Designing a minibinder against AhpD

The target is the alkyl hydroperoxide reductase AhpD from Corynebacterium.

Target sequence: MENPKLRDLKQRIPHYAKSQQRNLEVLLNSSVLTPQQKWGCLLVSAALSKNAYLLKTIDAQSQKFLSDTAKEAALACIATMTLNNCGFRAKHWLGTDFEDVRFGLRNTVDLKPGISQADYEVWAIAASAINGCEQCIQAHSQTGQDEGLKIEQLWEAVKIASVISSLAQILHVHEVIDN

Starting binder sequence: MSESEELFEKLSRLLAEGYDMDDDELVRQIAPFVGKDATEEDIREFVKKVWSGPNTHRIIRKFIRKIR

Backbone model:
């Protein structure tokens, strides 16, 4: 059953973003990902997109689909992937002089996420898409495939990231300009 | 837990705690876990790769498969 907050959010999507409303509906009804994969991915994407209203709405709906353990893992994923996406993107941009430099920061969540590795990799791909790290998204795609994910499932994570980041931005813009 | 999963856990813990350890010391600490299954050169190459990019999980798994 759809949470009233989610129903309210859908009604607040402005007319110039109707395509994203339809994209959201398609993703919410899709069975390409398991419920835990999908809702952890939505939660991670909403958090990283930095829209409080969207995040509260997604968090409320996700409670049906995420165990306490899975929610803790998603929160850890947000923290870890933000650090990694920034660091490895910068390392790559710094160029070949930095190719062999050690990352040098503690990073345990990628190796022991507290949930299945496949589920974590779905979330990490979405995070890497939003934060912007070419090497990170490639690495998590490779690990996800090693753990049994299909290309369609990996692409679904990107679709979720894309739609959520778009909605987060336009809901913020609408709230500021029209209120 | 399988032997491969036990080794993955041991390497993961060591790498997490040794993020600022020099390569020589890390090679020395890994060697007992792998015994005769890997040369020092194999271990050194692994250490170099595992620190260079974001694909650490895959690099550890590949290393374990290579030596098993």
């Amino acid at each position: 059953m759809e949470n009233p907050k989610l129903r309210d959010l859908k009604q607040r999507i402005p007319h110039y973003a109707k395509s994203q409303q339809r994209n959201l509906e398609v993703l919410l009804n899709s069975s390409v990902l398991t419920p835990q994969q999908k809702w952890g991915c939505l939660l991670v994407s909403a958090a990283l997109s930095k829209n409080a209203y969207l995040l509260k709405t997604i968090d409320a709906q996700s409670q049906k689909f995420l165990s306490d353990t899975a929610k803790e893992a998603a929160l850890a994923c947000i923290a870890t992937m933000t650090l990694n996406n920034c660091g490895f993107r910068a390392k790559h941009w710094l160029g070949t002089d930095f190719e062999d430099v050690r990352f040098g920061l503690r990073n345990t969540v990628d190796l022991k996420p507290g949930i299945s590795q496949a589920d974590y990799e779905v979330w990490a791909i979405a995070a890497s898409a939003i934060n912007g790290c070419e090497q990170c998204i490639q690495a998590h795609s490779q690990t996800g495939q090693d753990e049994g994910l299909k290309i369609e499932q990996l692409w679904e994570a990107v679709k979720i990231a894309s739609v959520i980041s778009s909605l987060a931005q336009i809901l913020h813009v609408h709230e500021v300009i029209d209120n | 837990m399988s032997e491969s999963e036990e080794l993955f856990e041991k390497l993961s813990r060591l790498l997490a705690e040794g993020y600022d350890m020099d390569d020589d010391e890390l090679v020395r600490q890994i060697a007992p876990f792998v015994g005769k299954d890997a040369t020092e050169e194999d271990i050194r190459e692994f250490v170099k790769k595992v620190w260079s990019g974001p694909n650490t999980h895959r690099i550890i798994r590949k290393f374990i498969r290579k030596i098993r």

All structures and outcomes described here are computed by a model, and none has been measured.

1. What do the swaps G53S and I60V do to the starting binder? Result: predicted affinity is higher, and this candidate becomes the running best. Binder position 53, in a loop, only grazes target Phe88 as either glycine or serine, while Val60 in helix 4 rests against target Leu111 as isoleucine did. Elsewhere, binder Asp20 gains a salt bridge to target Arg106, but the contacts at the swapped positions do not explain the gain.

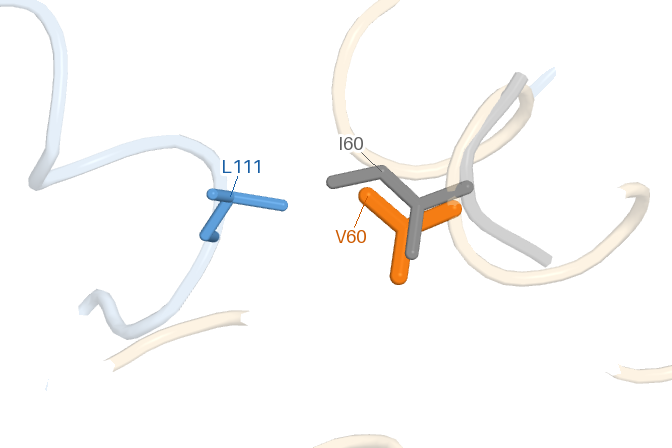
The I60V swap beside target Leu111, with the old side chain in gray, the new one in orange and target residues in blue. Only one of the repeated predictions is pictured each time, with dashes for its possible hydrogen bonds; the discussion ignores those that don't recur across predictions.

2. How does the binder respond to L15R, Y19T and D23R? Result: the candidate scores far below the running best, and the model cannot place it reliably. Binder Tyr19 had lain against target Leu105 and Arg106, Asp23 had paired with target Arg102, and Leu15 had brushed target Leu111. Losing the ring and adding positive charge near an arginine-bearing loop are both plausible causes.

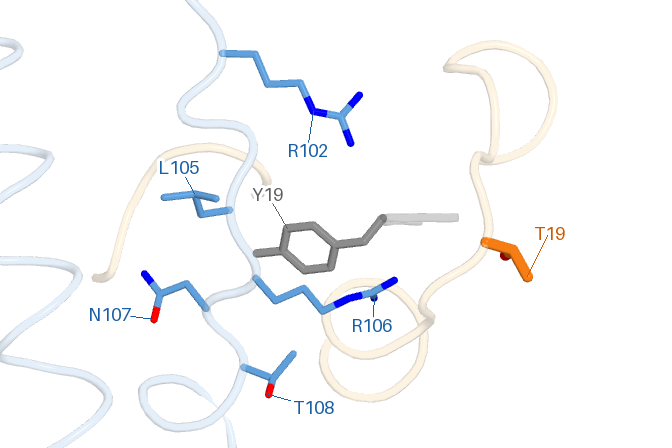
Y19T, laid onto the earlier design's pose, with target Arg102, Leu105, Arg106, Asn107 and Thr108.

3. What about S12K and A16V in helix 1, with T56M in helix 4? Result: the trio is predicted to improve binding and is carried forward. Binder Lys12 reaches target Leu111 as well as Lys112. Val16 nestles against target Thr108, Leu111 and Lys112, where alanine made little contact, and Met56 extends beyond Leu111 to target Asn107 and Asp110. The larger side chains probably enclose the hydrophobic Leu111 more fully, though none can be credited alone.

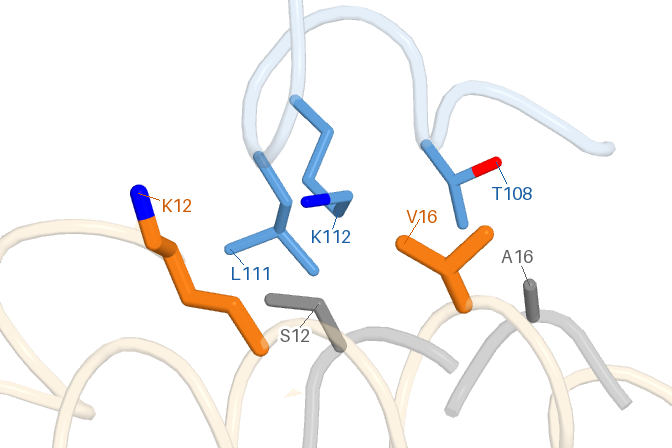
A16V and S12K with target Thr108, Leu111 and Lys112.

4. How do W51E and M56H fare? Result: predicted affinity is much lower. Binder Glu51, in helix 3, forms a salt bridge with the target Arg102 that tryptophan lay against, and His56 adds a hydrogen bond to target Asp110. Meanwhile, binder Tyr19 loses hydrogen bonds to target Arg102 and Leu105. The new polar contacts seem a poor trade for two large nonpolar side chains, perhaps because polar groups must shed water to make them.

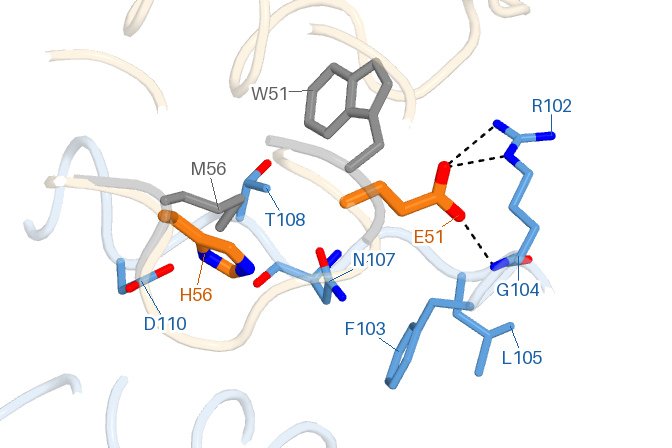
W51E and M56H with target Arg102, Phe103, Gly104, Asn107 and Asp110.

5. Where do Y19E and S52N leave the design? Result: it scores below the running best. Binder Glu19 hydrogen-bonds to target Thr108 but gives up the tyrosine's contact with Leu105. Asn52, in helix 3, bonds to the backbone of target Phe103, abandoning the serine's backbone hydrogen bond to Lys91 and its contact with Asp100. Either exchange could account for the drop.

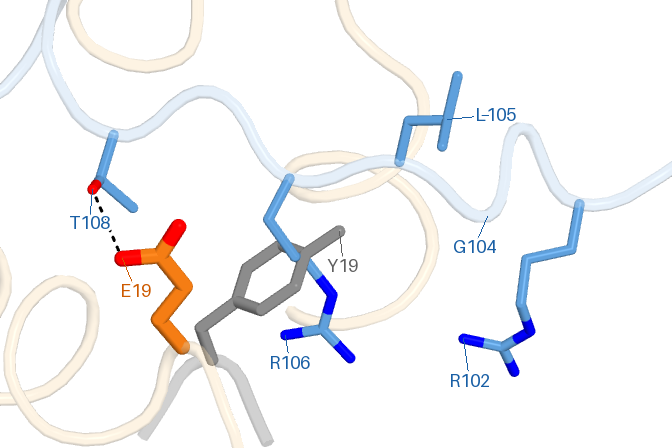
Y19E with target Arg102, Leu105, Arg106 and Thr108.

6. What follows from K12Y and R58G? Result: predicted affinity is about the same, and the running best stays. Binder Tyr12 covers target Leu111 and Lys112 as lysine did. Gly58, in helix 4, loses the arginine's hydrogen bond to target Gln142 and salt bridge to Asp146. Those links may be dispensable, or gains elsewhere, such as binder Glu9 pairing with target Lys112, may offset them.

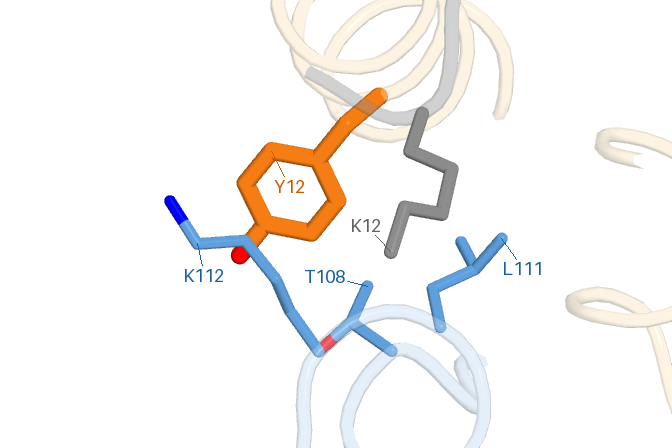
K12Y with target Thr108, Leu111 and Lys112.

7. What is the effect of E9Q, R13L and W51Q? Result: the swaps are predicted to impair binding. Binder positions 9 and 13 had only fleeting contact with target Lys112 and gain nothing. Gln51 still meets target Arg102 and keeps the backbone hydrogen bond with Phe103. The contacts barely change, but glutamine may be a poorer partner than tryptophan, whose broad ring suits an arginine side chain.

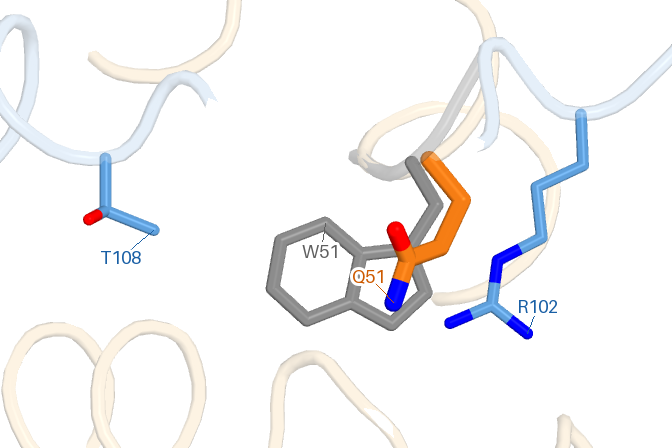
W51Q with target Arg102 and Thr108.

8. What happens with D20W and S52P? Result: predicted affinity falls sharply. Binder Trp20, in the loop after helix 1, cannot keep the aspartate's salt bridge and hardly reaches target Arg106. Pro52 touches target Phe103 in place of Lys91 and Asp100, and binder Tyr19 slips off target Leu105. Proline's restricted backbone may distort the end of helix 3, compounding the lost charge pair.

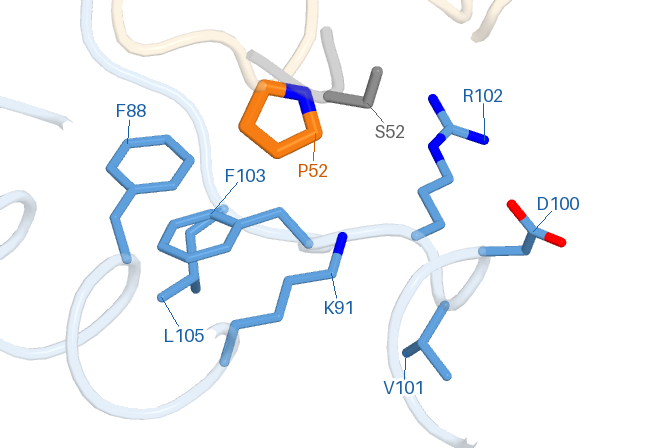
S52P with target Lys91, Asp100 and Phe103.

9. How does a candidate with M21Q, S52V and N55I compare? Result: it scores far below the running best. Binder position 21 remains marginal beside target Arg102, Val52 keeps the serine's contacts with target Lys91 and Asp100, and Ile55 adds target His140 to its contact with Ala139. These contacts do not explain the loss. Branched side chains might fit poorly around the turn between helices 3 and 4.

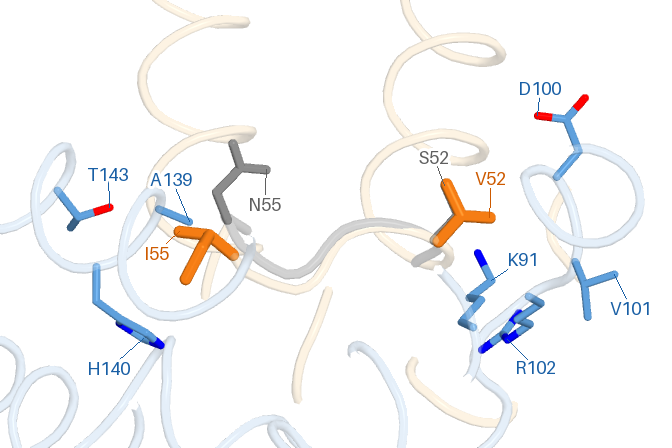
S52V and N55I with target Lys91, Asp100, Ala139 and His140.

10. What if Y19E is paired with H57V? Result: predicted affinity is essentially unchanged, so neither swap is kept. Binder Glu19 now forms a salt bridge with target Arg106 and hydrogen bonds to Asn107 and Thr108, but again leaves Leu105. Val57, in helix 4, keeps target Thr143 and trades the histidine's contacts with Gln117 and Glu147 for Leu111. Both swaps could be neutral, or their effects could cancel.

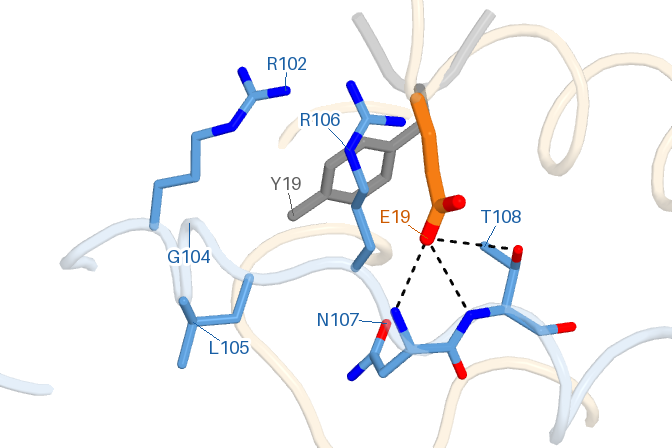
Y19E with target Leu105, Arg106, Asn107 and Thr108.

11. What do K12S, W51R and V60N bring? Result: predicted affinity is lower. Binder Ser12 is too short to maintain the lysine's packing on target Leu111 and Lys112, and Asn60 loses the valine's light touch on Leu111. Arg51 puts a positive charge beside target Arg102. Repulsion and thinner cover over Leu111 may both contribute.

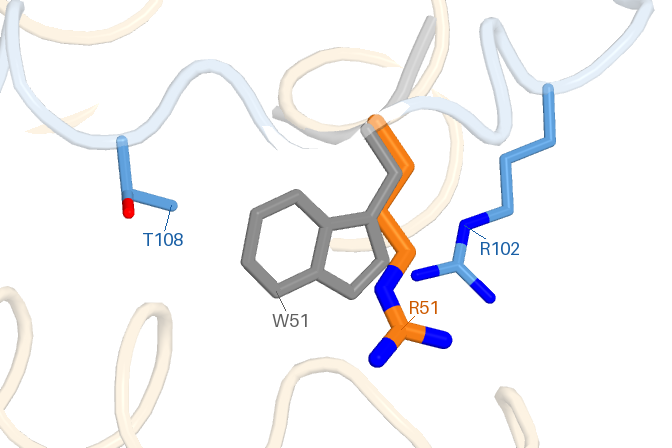
W51R with target Arg102 and Thr108.

12. How are D23Y and M56W received? Result: they are predicted to impair binding severely, and the binder shifts on the target. Binder Tyr23, in helix 2, makes no lasting contact where aspartate had skimmed target Arg102. Trp56 meets target Thr108 in place of Asn107, Asp110 and Leu111, while binder Lys12, Leu15 and Val16 all lose Leu111. The rigid ring is probably too bulky for the space methionine fills.

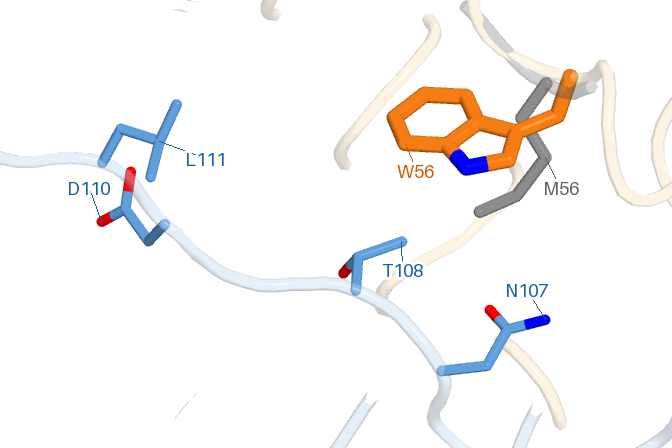
M56W with target Asn107, Thr108, Asp110 and Leu111.

13. What comes of combining H57V with K62Q? Result: the candidate scores above the running best and replaces it. Binder Val57 gives up target Glu147 but gains Leu111 while retaining Gln117 and Thr143. Position 62 has no stable target contact before or after. Valine's nonpolar packing is the likelier explanation, which would suggest that Y19E masked a benefit in candidate 10, although an indirect effect of Gln62 remains possible.

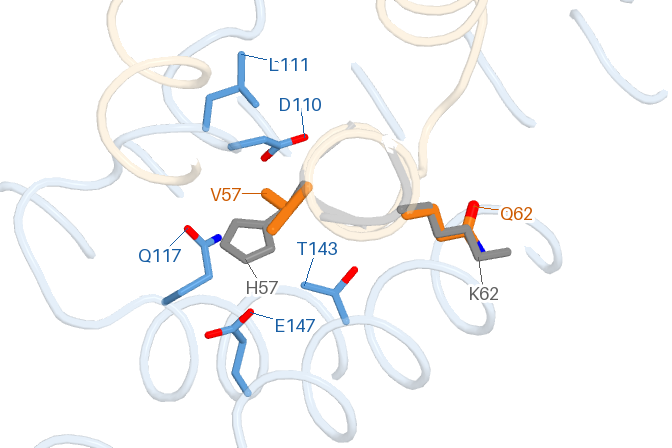
H57V and K62Q with target Leu111, Gln117, Thr143 and Glu147.

14. What changes with R13D and Y19F? Result: predicted affinity is higher, and both swaps are kept. Binder Arg13 had placed like charge beside target Lys112, whereas Asp13 forms a salt bridge with it. Phe19 loses the tyrosine's hydrogen bonds to the target backbone at Gly104, Leu105 and Arg106, yet lies against Leu105, Arg106 and Thr108. The charge reversal plausibly helps, and the ring appears to matter more than its hydroxyl.

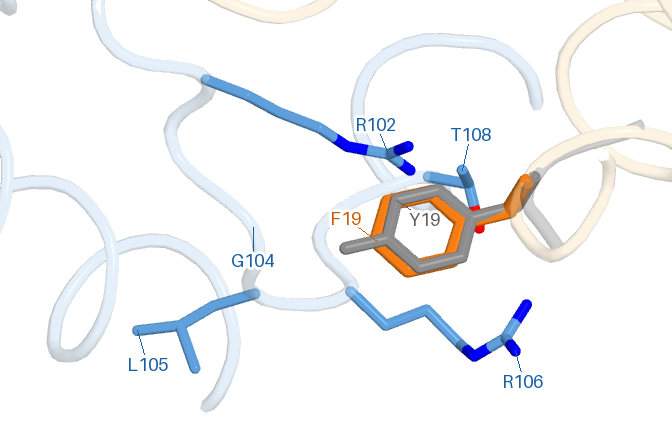
Y19F with target Arg102, Gly104, Leu105, Arg106 and Thr108.

15. How does the design respond to F19Q and N55L? Result: it scores far below the running best. Binder Gln19 keeps target Arg106 and bonds to the backbone of Asn107, but loses Leu105 and Thr108. Leu55 still touches target Ala139 but cannot make the hydrogen bonds to Gln142 and Thr143 that asparagine forms in the running best. Each position seems to have lost the chemistry that suits it, aromatic at 19 and polar at 55.

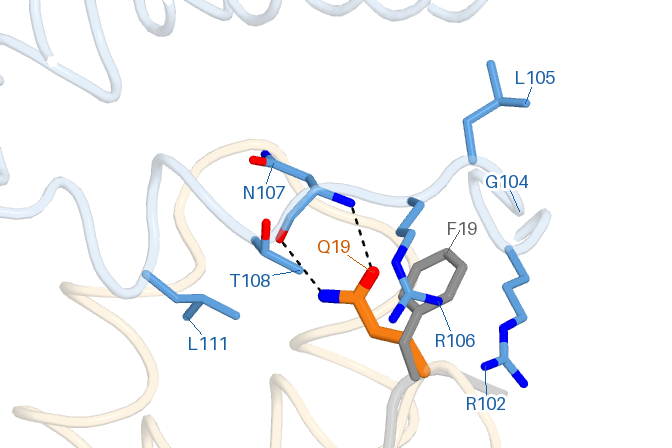
F19Q with target Leu105, Arg106, Asn107 and Thr108.

16. What about L15P and V57I? Result: predicted affinity is much lower. Binder Pro15 still touches target Leu111, but its neighbor Val16 loses both Leu111 and Lys112. Ile57 keeps target Leu111 and Thr143 and drops Gln117. Proline lacks the backbone NH a helix relies on, so distortion of helix 1 is a likely cause, though isoleucine may share the blame.

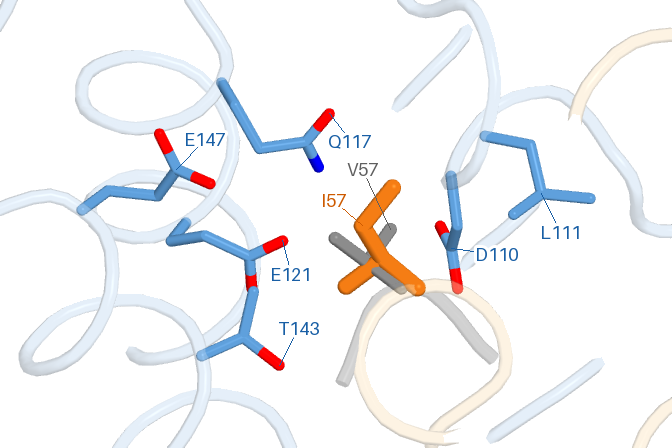
V57I with target Leu111, Gln117 and Thr143.

17. Where do K12E and R61E lead? Result: the pair is predicted to impair binding. Binder Glu12 retains target Leu111 but loses the lysine's hydrogen bond to its backbone and the contact with Lys112. In helix 4, Glu61 replaces a salt bridge to target Glu147 with negative charge near both Asp146 and Glu147. This acidic patch probably repels it.

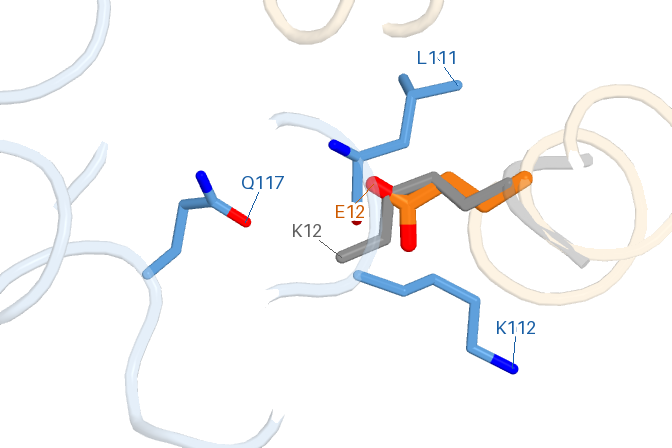
K12E with target Leu111, Lys112 and Gln117.

18. How do L15M and S52D compare with the running best? Result: the candidate scores below it. Binder Met15 contacts target Leu111 as leucine did. Asp52 gains a salt bridge to target Arg102 and a hydrogen bond to the Phe103 backbone, but leaves Lys91 and Asp100, while binder Phe19 loses target Leu105. The new charge pair may draw this region out of a better arrangement.

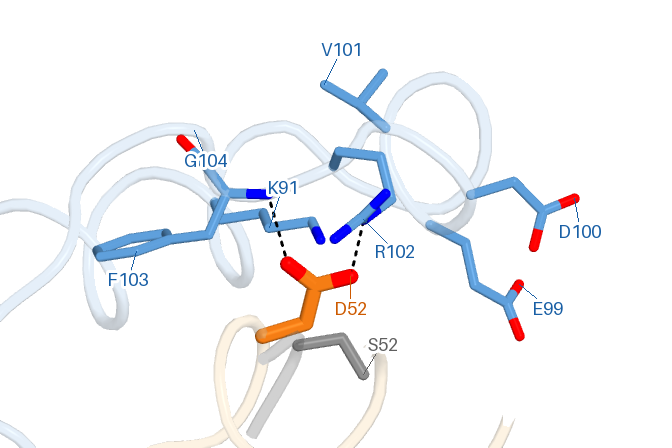
S52D with target Lys91, Asp100, Arg102 and Phe103.

The best design overall is candidate 14, which carries S12K, R13D, A16V, Y19F, G53S, T56M, H57V, I60V and K62Q. Its predicted affinity is far higher than the starting binder's, and its interface is modelled with confidence.

Final binder sequence: MSESEELFEKLKDLLVEGFDMDDDELVRQIAPFVGKDATEEDIREFVKKVWSSPNMVRIVRQFIRKIR

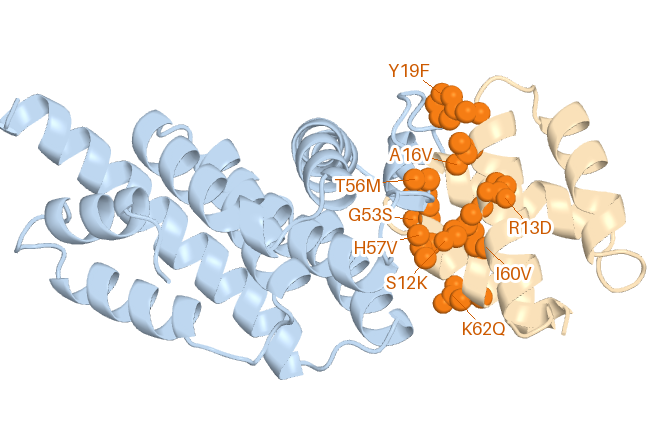
The whole final complex, with the target in pale blue, the binder in pale orange and side chains that differ from the start as orange spheres.

The predictions favor a binder that surrounds target Leu111 with moderately sized nonpolar side chains, here Leu15, Val16, Met56 and Val57, helped by a long or large residue at 12. Along the target loop from Arg102 to Arg106, they favor aromatic rings at binder positions 19 and 51. Around the turn into helix 4, they favor small, polar Ser52 by target Lys91 and Asp100, and Asn55 by target Gln142 and Thr143, with Pro54 resting on target Phe88 and Ala139 between them. The preferred charges are complementary: binder Asp13 by target Lys112, Asp20 by target Arg106 and Arg61 by target Glu147.

The predictions disfavor proline at helical positions 15 and 52, tryptophan at 56, like charges facing each other, and giving up aromatic packing for extra polar contacts. Because every candidate combines swaps, these preferences for individual positions remain inferences.